A nanobody against an XRE family regulator

The binder covers a patch of two short helices and their adjoining loops on a DNA-binding XRE family transcriptional regulator from Bacteroidales. The patch mixes polar side chains and exposed backbone with a few hydrophobic groups.

Target sequence: MLRIKEVLKEKGKTIQLLSDEVGITYANMNNIVNEKSTPSLPTLQKIAEALQVPIVELFEPQVMPDSNVIMCPKCGTRLEIKEKE

Starting nanobody: QVQLQESGGGLVQAGDSLRLSCTTSGSTAGISEYGWFRQAPGEEREFGASITRGGRADYADSVKGRFTISRDNAKNTVYLQMNSLKAEDTAVYYCAAFEYYPDPYEDPKDYWGQGTQVTVSS

Folding the sequences together gives this model.
């Protein structure tokens, strides 16, 4: 699951602007941003560079079952849940 | 308004070639880019190829090296040359046009044709 559309909003960029910066056509970028296709790793790297974020920010956080760690959706801080006897 | 009409679809054998045409009409001066998309039964519409006003073309990995998009401005026509066709290329093929907005914070307006069927038998 990709977060490219969300990162575009956070950065105040449009699909049109991103496609120009990455050097691919608008149609190709629109397809990627709306998750109608999976881009190649090199394309994802160019998108991350253009958006000035680490490539991991382009993916939704994975929530592991039985994990005692969650991510704060507003700040990204790792939160640890501990059981107490 | 922009109108698009696809033609050139049909039934062919695997390994054959086929050329699709998309005739454009109406107010085309604002069109910055044209594309070909396809939709197989039970699947989402997917990107195939696109070409900008400046002539830059992009292709989906699944068709790269086999398909070529081109424009003929004198005929107001966009072509998709499809070579080495495979059964998995069977789909309805749609022509699209994207109208540029001067504000970079707006996405283009899009226009679509009705589609033309391409069937590739093994």
């Amino acid at each position: 699951m990709l977060r490219i559309k969300e990162v575009l909003k956070e950065k105040g960029k449009t699909i049109q602007l991103l496609s120009d910066e990455v050097g691919i056509t608008y149609a190709n970028m629109n397809n990627i941003v709306n998750e109608k296709s999976t881009p190649s790793l090199p394309t994802l790297q160019k998108i991350a560079e253009a958006l000035q974020v680490p490539i991991v920010e382009l993916f939704e956080p994975q929530v592991m079952p039985d994990s005692n760690v969650i991510m704060c959706p507003k700040c990204g801080t790792r939160l640890e849940i501990k059981e107490k006897e | 308004q922009v109108q698009l009409q696809e033609s050139g679809g049909g039934l062919v054998q695997a390994g054959d070639s086929l050329r699709l045409s998309c005739t454009t009409s109406g107010s085309t001066a604002g069109i910055s880019e044209y594309g070909w998309f396809r939709q197989a039964p039970g699947e989402e519409r997917e990107f195939g190829a696109s070409i900008t006003r400046g002539g830059r073309a992009d292709y989906a990995d699944s068709v790269k090296g086999r398909f070529t998009i081109s424009r003929d401005n004198a005929k107001n026509t966009v072509y998709l040359q499809m070579n080495s066709l495979k059964a998995e290329d069977t789909a309805v093929y749609y022509c699209a046009a994207f109208e540029y907005y001067p504000d970079p914070y707006e996405d283009p307006k899009d226009y679509w044709g009705q589609g033309t069927q391409v069937t590739v038998s093994s």

Every structure and binding outcome here comes from computational prediction, and nothing has been measured. Residues are numbered sequentially along each chain, without an antibody numbering scheme. All changes are in the binder, and each design is compared with the working design, the best so far.

Q: Binder Pro104 in CDR3 hydrogen-bonds through its backbone to target Thr14, while Asp110 in the same loop has no lasting contact. Tighter or looser binding after P104G and D110E?

A: Tighter, by prediction, and both changes enter the working design. Gly104 keeps the backbone bond, and Glu110 just grazes target Tyr26. Glycine may let the loop settle more comfortably, but neither change can be credited separately.

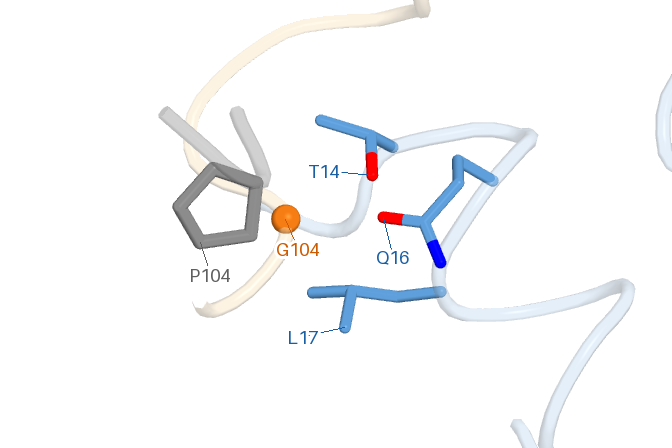
P104G beside target Thr14, Gln16 and Leu17, with the old side chain gray, the new one orange and target residues blue. Throughout, dashed lines are the polar contacts of just the one model drawn; the text counts only contacts that most of the models share.

Q: Binder Phe98 in CDR3 rests against target Tyr26 and Ala27. Would the F98W variant bind better or worse?

A: Neither; predicted binding is about the same, so Phe98 stays. Tryptophan touches the same residues, and its larger ring apparently finds nothing more to use.

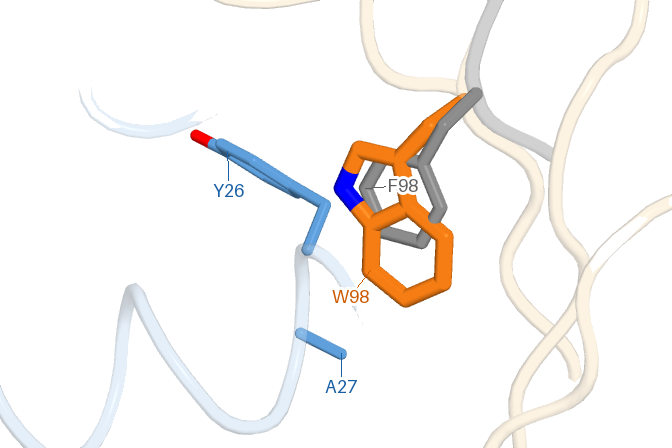
F98W with target Tyr26 and Ala27.

Q: Binder Arg56 in CDR2 lies against target Gly23 and Ile24 and hydrogen-bonds to the Gly23 backbone. Following R56L, how does the binder compare with the working design?

A: It is predicted to bind better, and Leu56 is carried forward. Leucine gives up the hydrogen bond and nestles against target Ile24 and Thr25, while the backbone of binder Tyr101 gains a bond to target Gln16. A compact hydrophobic group plausibly suits this spot better than a long, flexible, charged one.

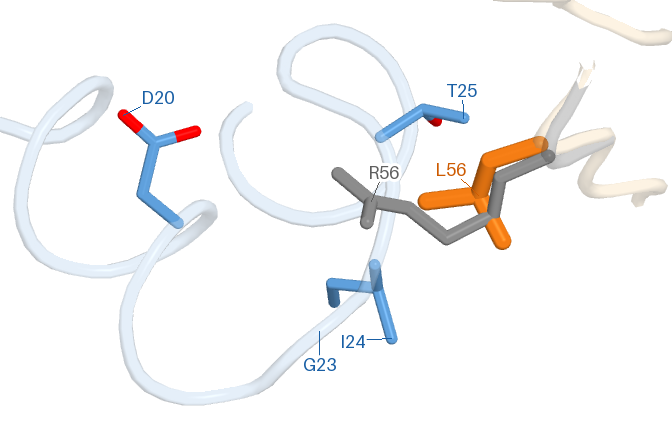
R56L with target Asp20, Gly23, Ile24 and Thr25.

Q: Binder Phe98 still meets target Tyr26 and Ala27. How does F98M affect the binder?

A: The variant probably matches the working design in predicted binding, and is not kept. Methionine touches only Tyr26, suggesting that neither an aromatic ring nor this contact with Ala27 is essential.

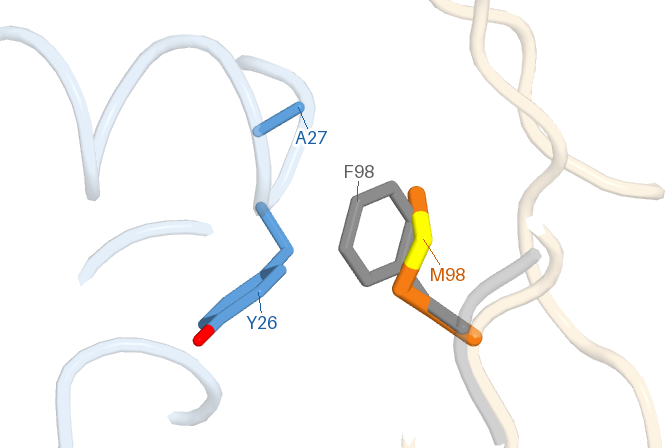
F98M with target Tyr26 and Ala27.

Q: Binder Tyr101 in CDR3 bonds to target Gln16 through its backbone alone. Does Y101S help or hurt?

A: It helps predicted binding, and Ser101 joins the working design. Serine keeps the backbone bond and adds a side-chain hydrogen bond to Gln16, probably because its hydroxyl sits close enough to the main chain to reach the same partner. The gain comes even though binder Asp107 stops resting against target Ile15 and Tyr26.

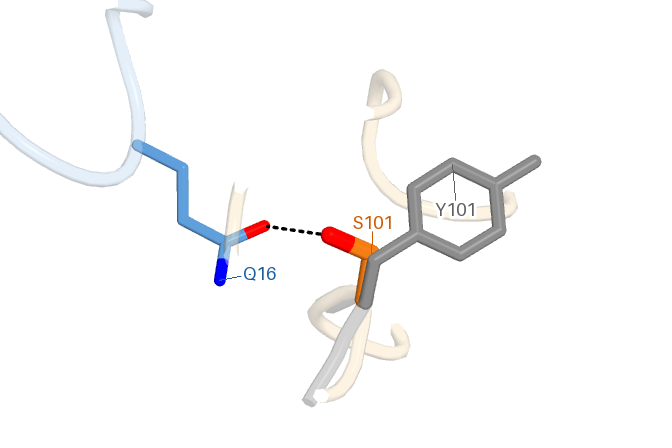
Y101S with target Gln16.

Q: Binder Thr28 in CDR1 has no lasting contact with the target. Does T28V make the binder less effective?

A: No; it is predicted to be about equally effective, and Thr28 stays. Valine also remains clear of the target, so trading a hydroxyl for a methyl presumably matters little.

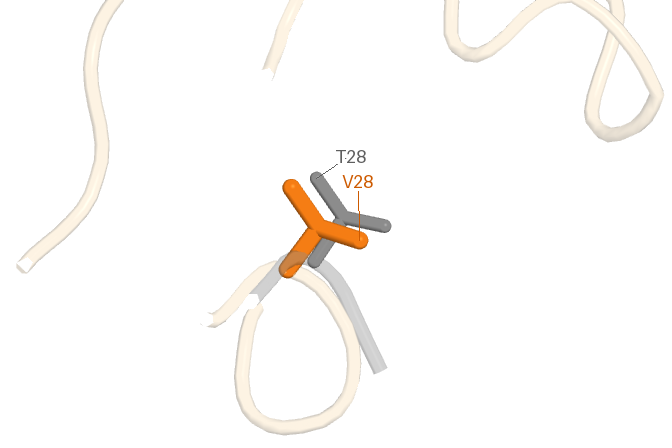
T28V, with no target residue near enough to draw.

Q: Binder Ala29, next along CDR1, also makes no consistent contact. Tighter or looser binding after A29S?

A: Neither, really, in the prediction, so Ala29 remains. The new hydroxyl finds no partner on the target.

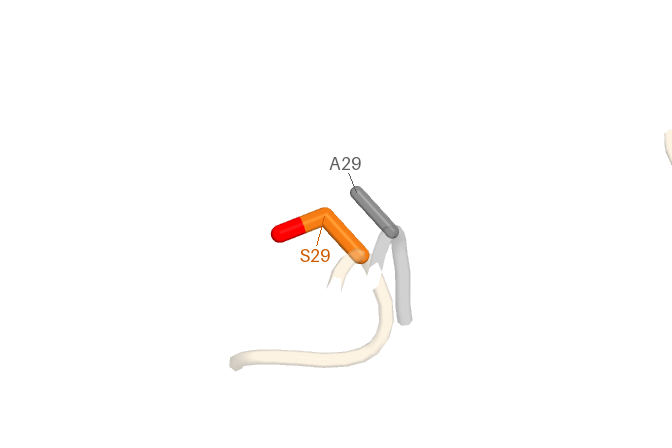
A29S, with no target residue within drawing range.

Q: Binder Ser50 in CDR2 touches and hydrogen-bonds to target Thr25, and Tyr105 in CDR3 leans on target Leu17. Would a variant with S50N and Y105N bind better or worse?

A: Far worse, by prediction, and both changes are dropped. Asn50 touches Thr25 and Ala27 but lacks the hydrogen bond, and binder Thr52 loses contact with Thr25. Asn105 leaves Leu17 and only brushes target Thr14. The bulkier amide at 50 may disturb the fit around Thr25, though this design cannot separate the two changes.

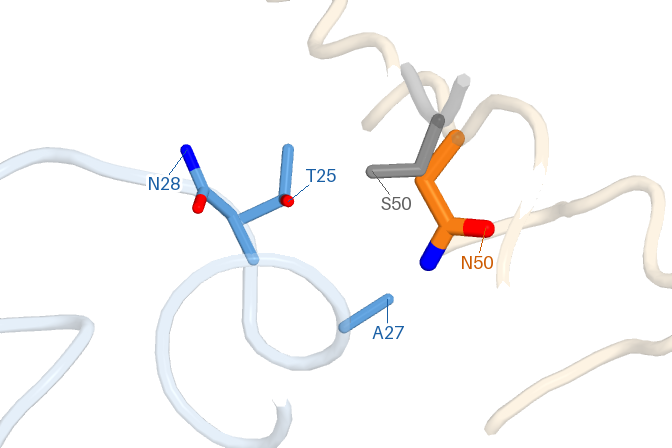
S50N with target Thr25, Ala27 and Asn28.

Q: Binder Pro108 in CDR3 sits against target Tyr26. Following P108F, how does the binder compare with the working design?

A: It is predicted to bind much worse, so Pro108 stays. Phenylalanine touches both Tyr26 and Gln16, and binder Asp107 gains backbone partners in target Ile15 and Gln16, but binder Tyr100 loses its contact with Tyr26. Proline's compact, rigid ring may hold the loop in a shape that added contacts cannot make up for.

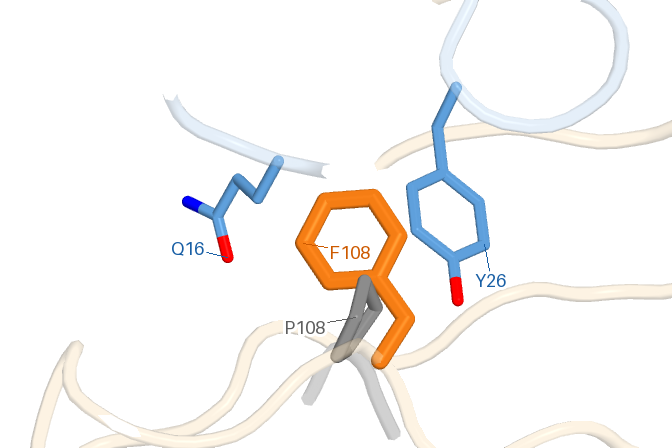
P108F with target Gln16 and Tyr26.

Q: Binder Glu33 in CDR1 lies against target Thr25 and Tyr26 and hydrogen-bonds to the backbone of Tyr26 and Ala27. How does E33Q affect the binder?

A: The variant falls far below the working design in predicted binding and is discarded. It cannot be placed reliably on the target, so its contacts are unknown. Tyr26 and Ala27 begin a helix, where free backbone NH groups and a partial positive charge favor a carboxylate. Glutamine, similar in shape but neutral, probably caps that helix end poorly.

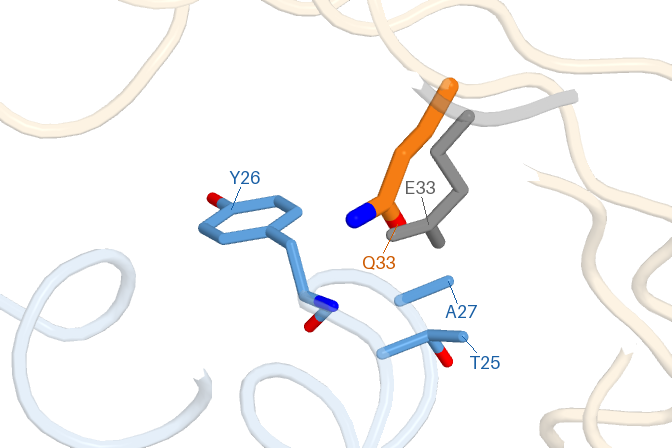
E33Q with target Thr25, Tyr26 and Ala27.

Q: Binder Phe98 now touches only target Tyr26, and the Gly104 backbone bonds to target Thr14. Does combining F98M with G104H help or hurt?

A: It hurts predicted binding, and neither is kept. Met98 still meets Tyr26, His104 keeps the backbone bond and reaches target Leu17, and binder Asp107 bonds to the target's Ile15 and Gln16 backbone. These contacts do not explain the decline. Since F98M alone was neutral in an earlier background, histidine is the likelier cause, perhaps by restricting the loop.

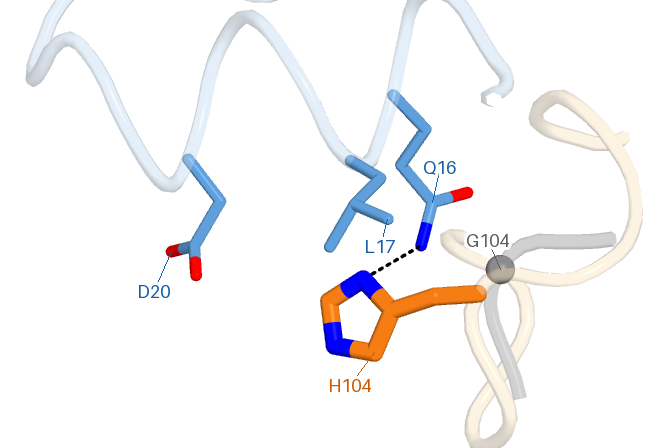
G104H with target Gln16, Leu17 and Asp20.

Q: Binder Glu110 only grazes target Tyr26. Does E110L make the binder less effective?

A: No; predicted binding is about equal, and Glu110 stays. Leucine makes no lasting contact, while binder Asp107 again bonds to the target's Ile15 and Gln16 backbone without evident benefit. The charge at 110 seems dispensable, which hints that Gly104 mattered more in the first design.

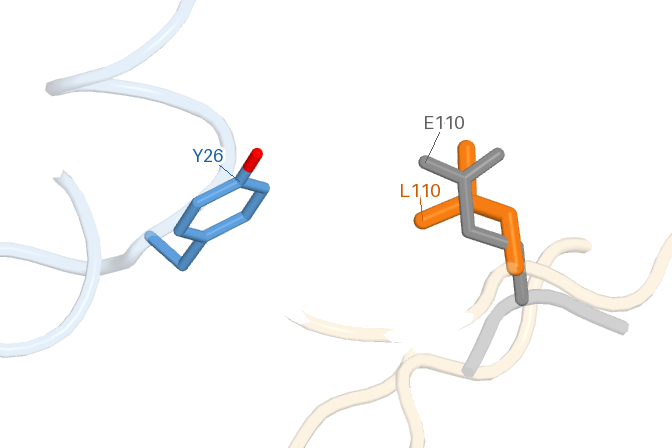
E110L with target Tyr26.

Q: Binder Tyr105 leans on target Leu17. Tighter or looser binding after Y105I?

A: Neither, as predicted here, and Tyr105 remains. Isoleucine leaves Leu17 and only skims target Thr14, as asparagine did. The Leu17 contact thus looks optional, which points toward S50N in the earlier paired loss without proving it.

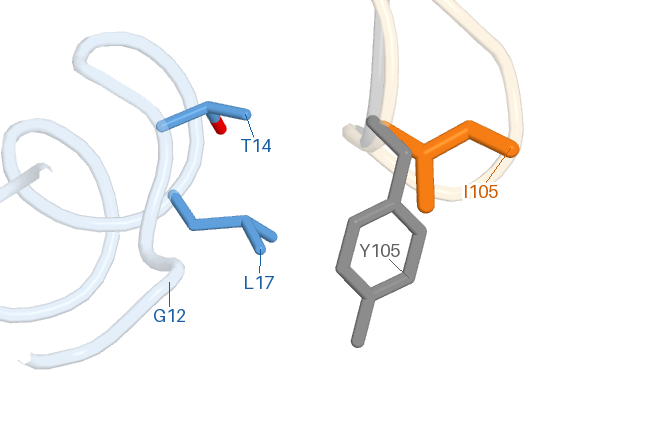
Y105I with target Gly12, Thr14 and Leu17.

Q: Binder Ala57 in CDR2 makes glancing contact with target Thr25. Would the A57I variant bind better or worse?

A: About the same, by prediction, so Ala57 stays. Isoleucine's contact is just as faint, suggesting that its extra bulk points away from the target.

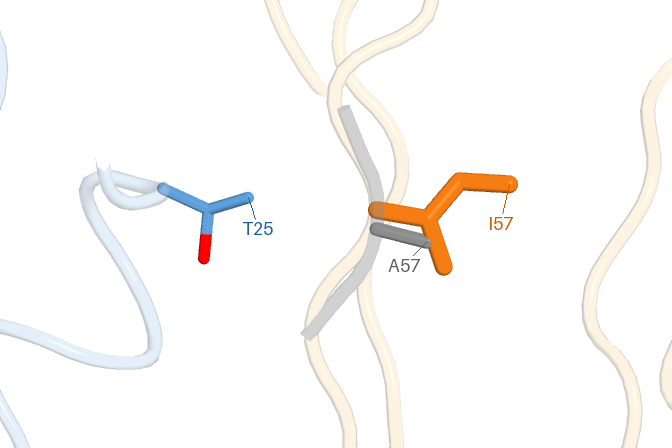
A57I with target Thr25.

Q: Binder Leu56 nestles against target Ile24 and Thr25, and Pro108 against target Tyr26. Following L56I and P108G, how does the binder compare with the working design?

A: It is predicted to bind far worse, and both changes are dropped. No trustworthy arrangement of the complex emerges. Losing proline's rigidity would fit the P108F result, but isoleucine's branching near the backbone could also fit poorly at 56.

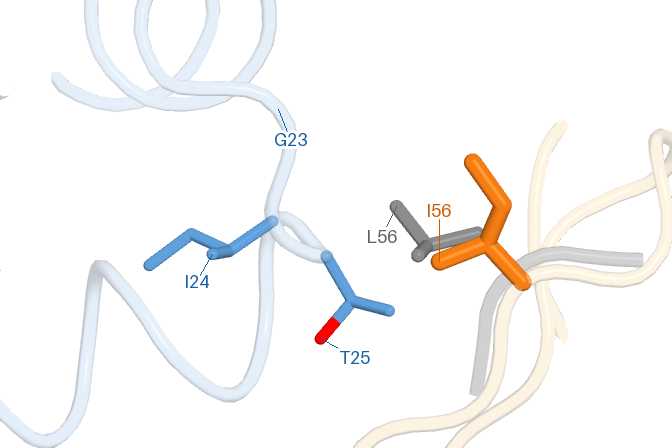
L56I, laid onto the earlier design's pose, with target Gly23, Ile24 and Thr25.

Q: Binder Phe98 rests against target Tyr26. How does F98Y affect the binder?

A: The variant probably matches the working design in predicted binding, and Phe98 is retained. Tyrosine touches Ala27 as well as Tyr26, but its hydroxyl gains no bond to the target. Like tryptophan and methionine, it seems to supply adequate hydrophobic bulk.

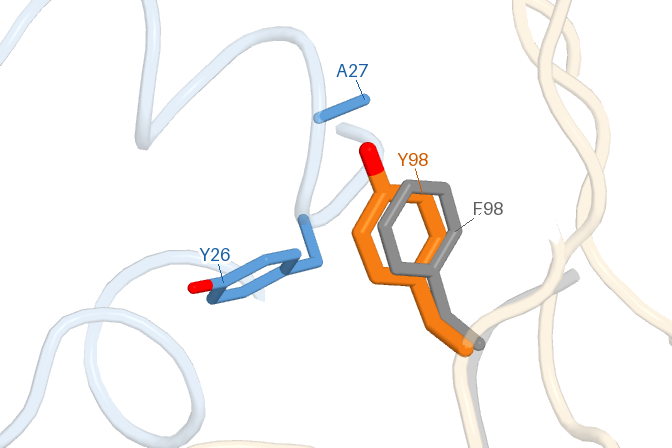
F98Y with target Tyr26 and Ala27.

The best design overall is the fifth, carrying R56L, Y101S, P104G and D110E. It is predicted to bind far better than the starting nanobody, with a confidently modelled interface.

Final nanobody: QVQLQESGGGLVQAGDSLRLSCTTSGSTAGISEYGWFRQAPGEEREFGASITRGGLADYADSVKGRFTISRDNAKNTVYLQMNSLKAEDTAVYYCAAFEYSPDGYEDPKEYWGQGTQVTVSS

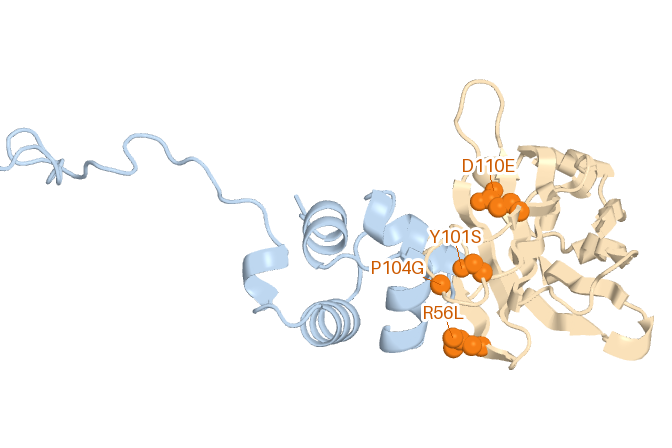
The final complex, with the target pale blue, the binder pale orange and side chains that differ from the start as orange spheres.

The predictions favor a binder organized around target Thr25, Tyr26 and Ala27. They call for a carboxylate at binder position 33 to meet the helix end, leucine at 56 against Ile24 and Thr25, and probably a small hydroxyl at 50 for Thr25. Binder Asp58 also bonds to target Thr25 and Asn28, and framework Phe47 covers Ala27, Asn28 and Asn31, though neither was varied.

In CDR3, the predictions favor proline at 108 against target Tyr26, serine at 101 for Gln16, and probably glycine at 104 beside Thr14. Position 98 accepts several large, mostly hydrophobic side chains, while 28, 29, 57, 105 and 110 tolerate the single changes tried. They argue against neutralizing Glu33, replacing Pro108 or, less certainly, enlarging Ser50 or Gly104, even when the replacement touches more of the target.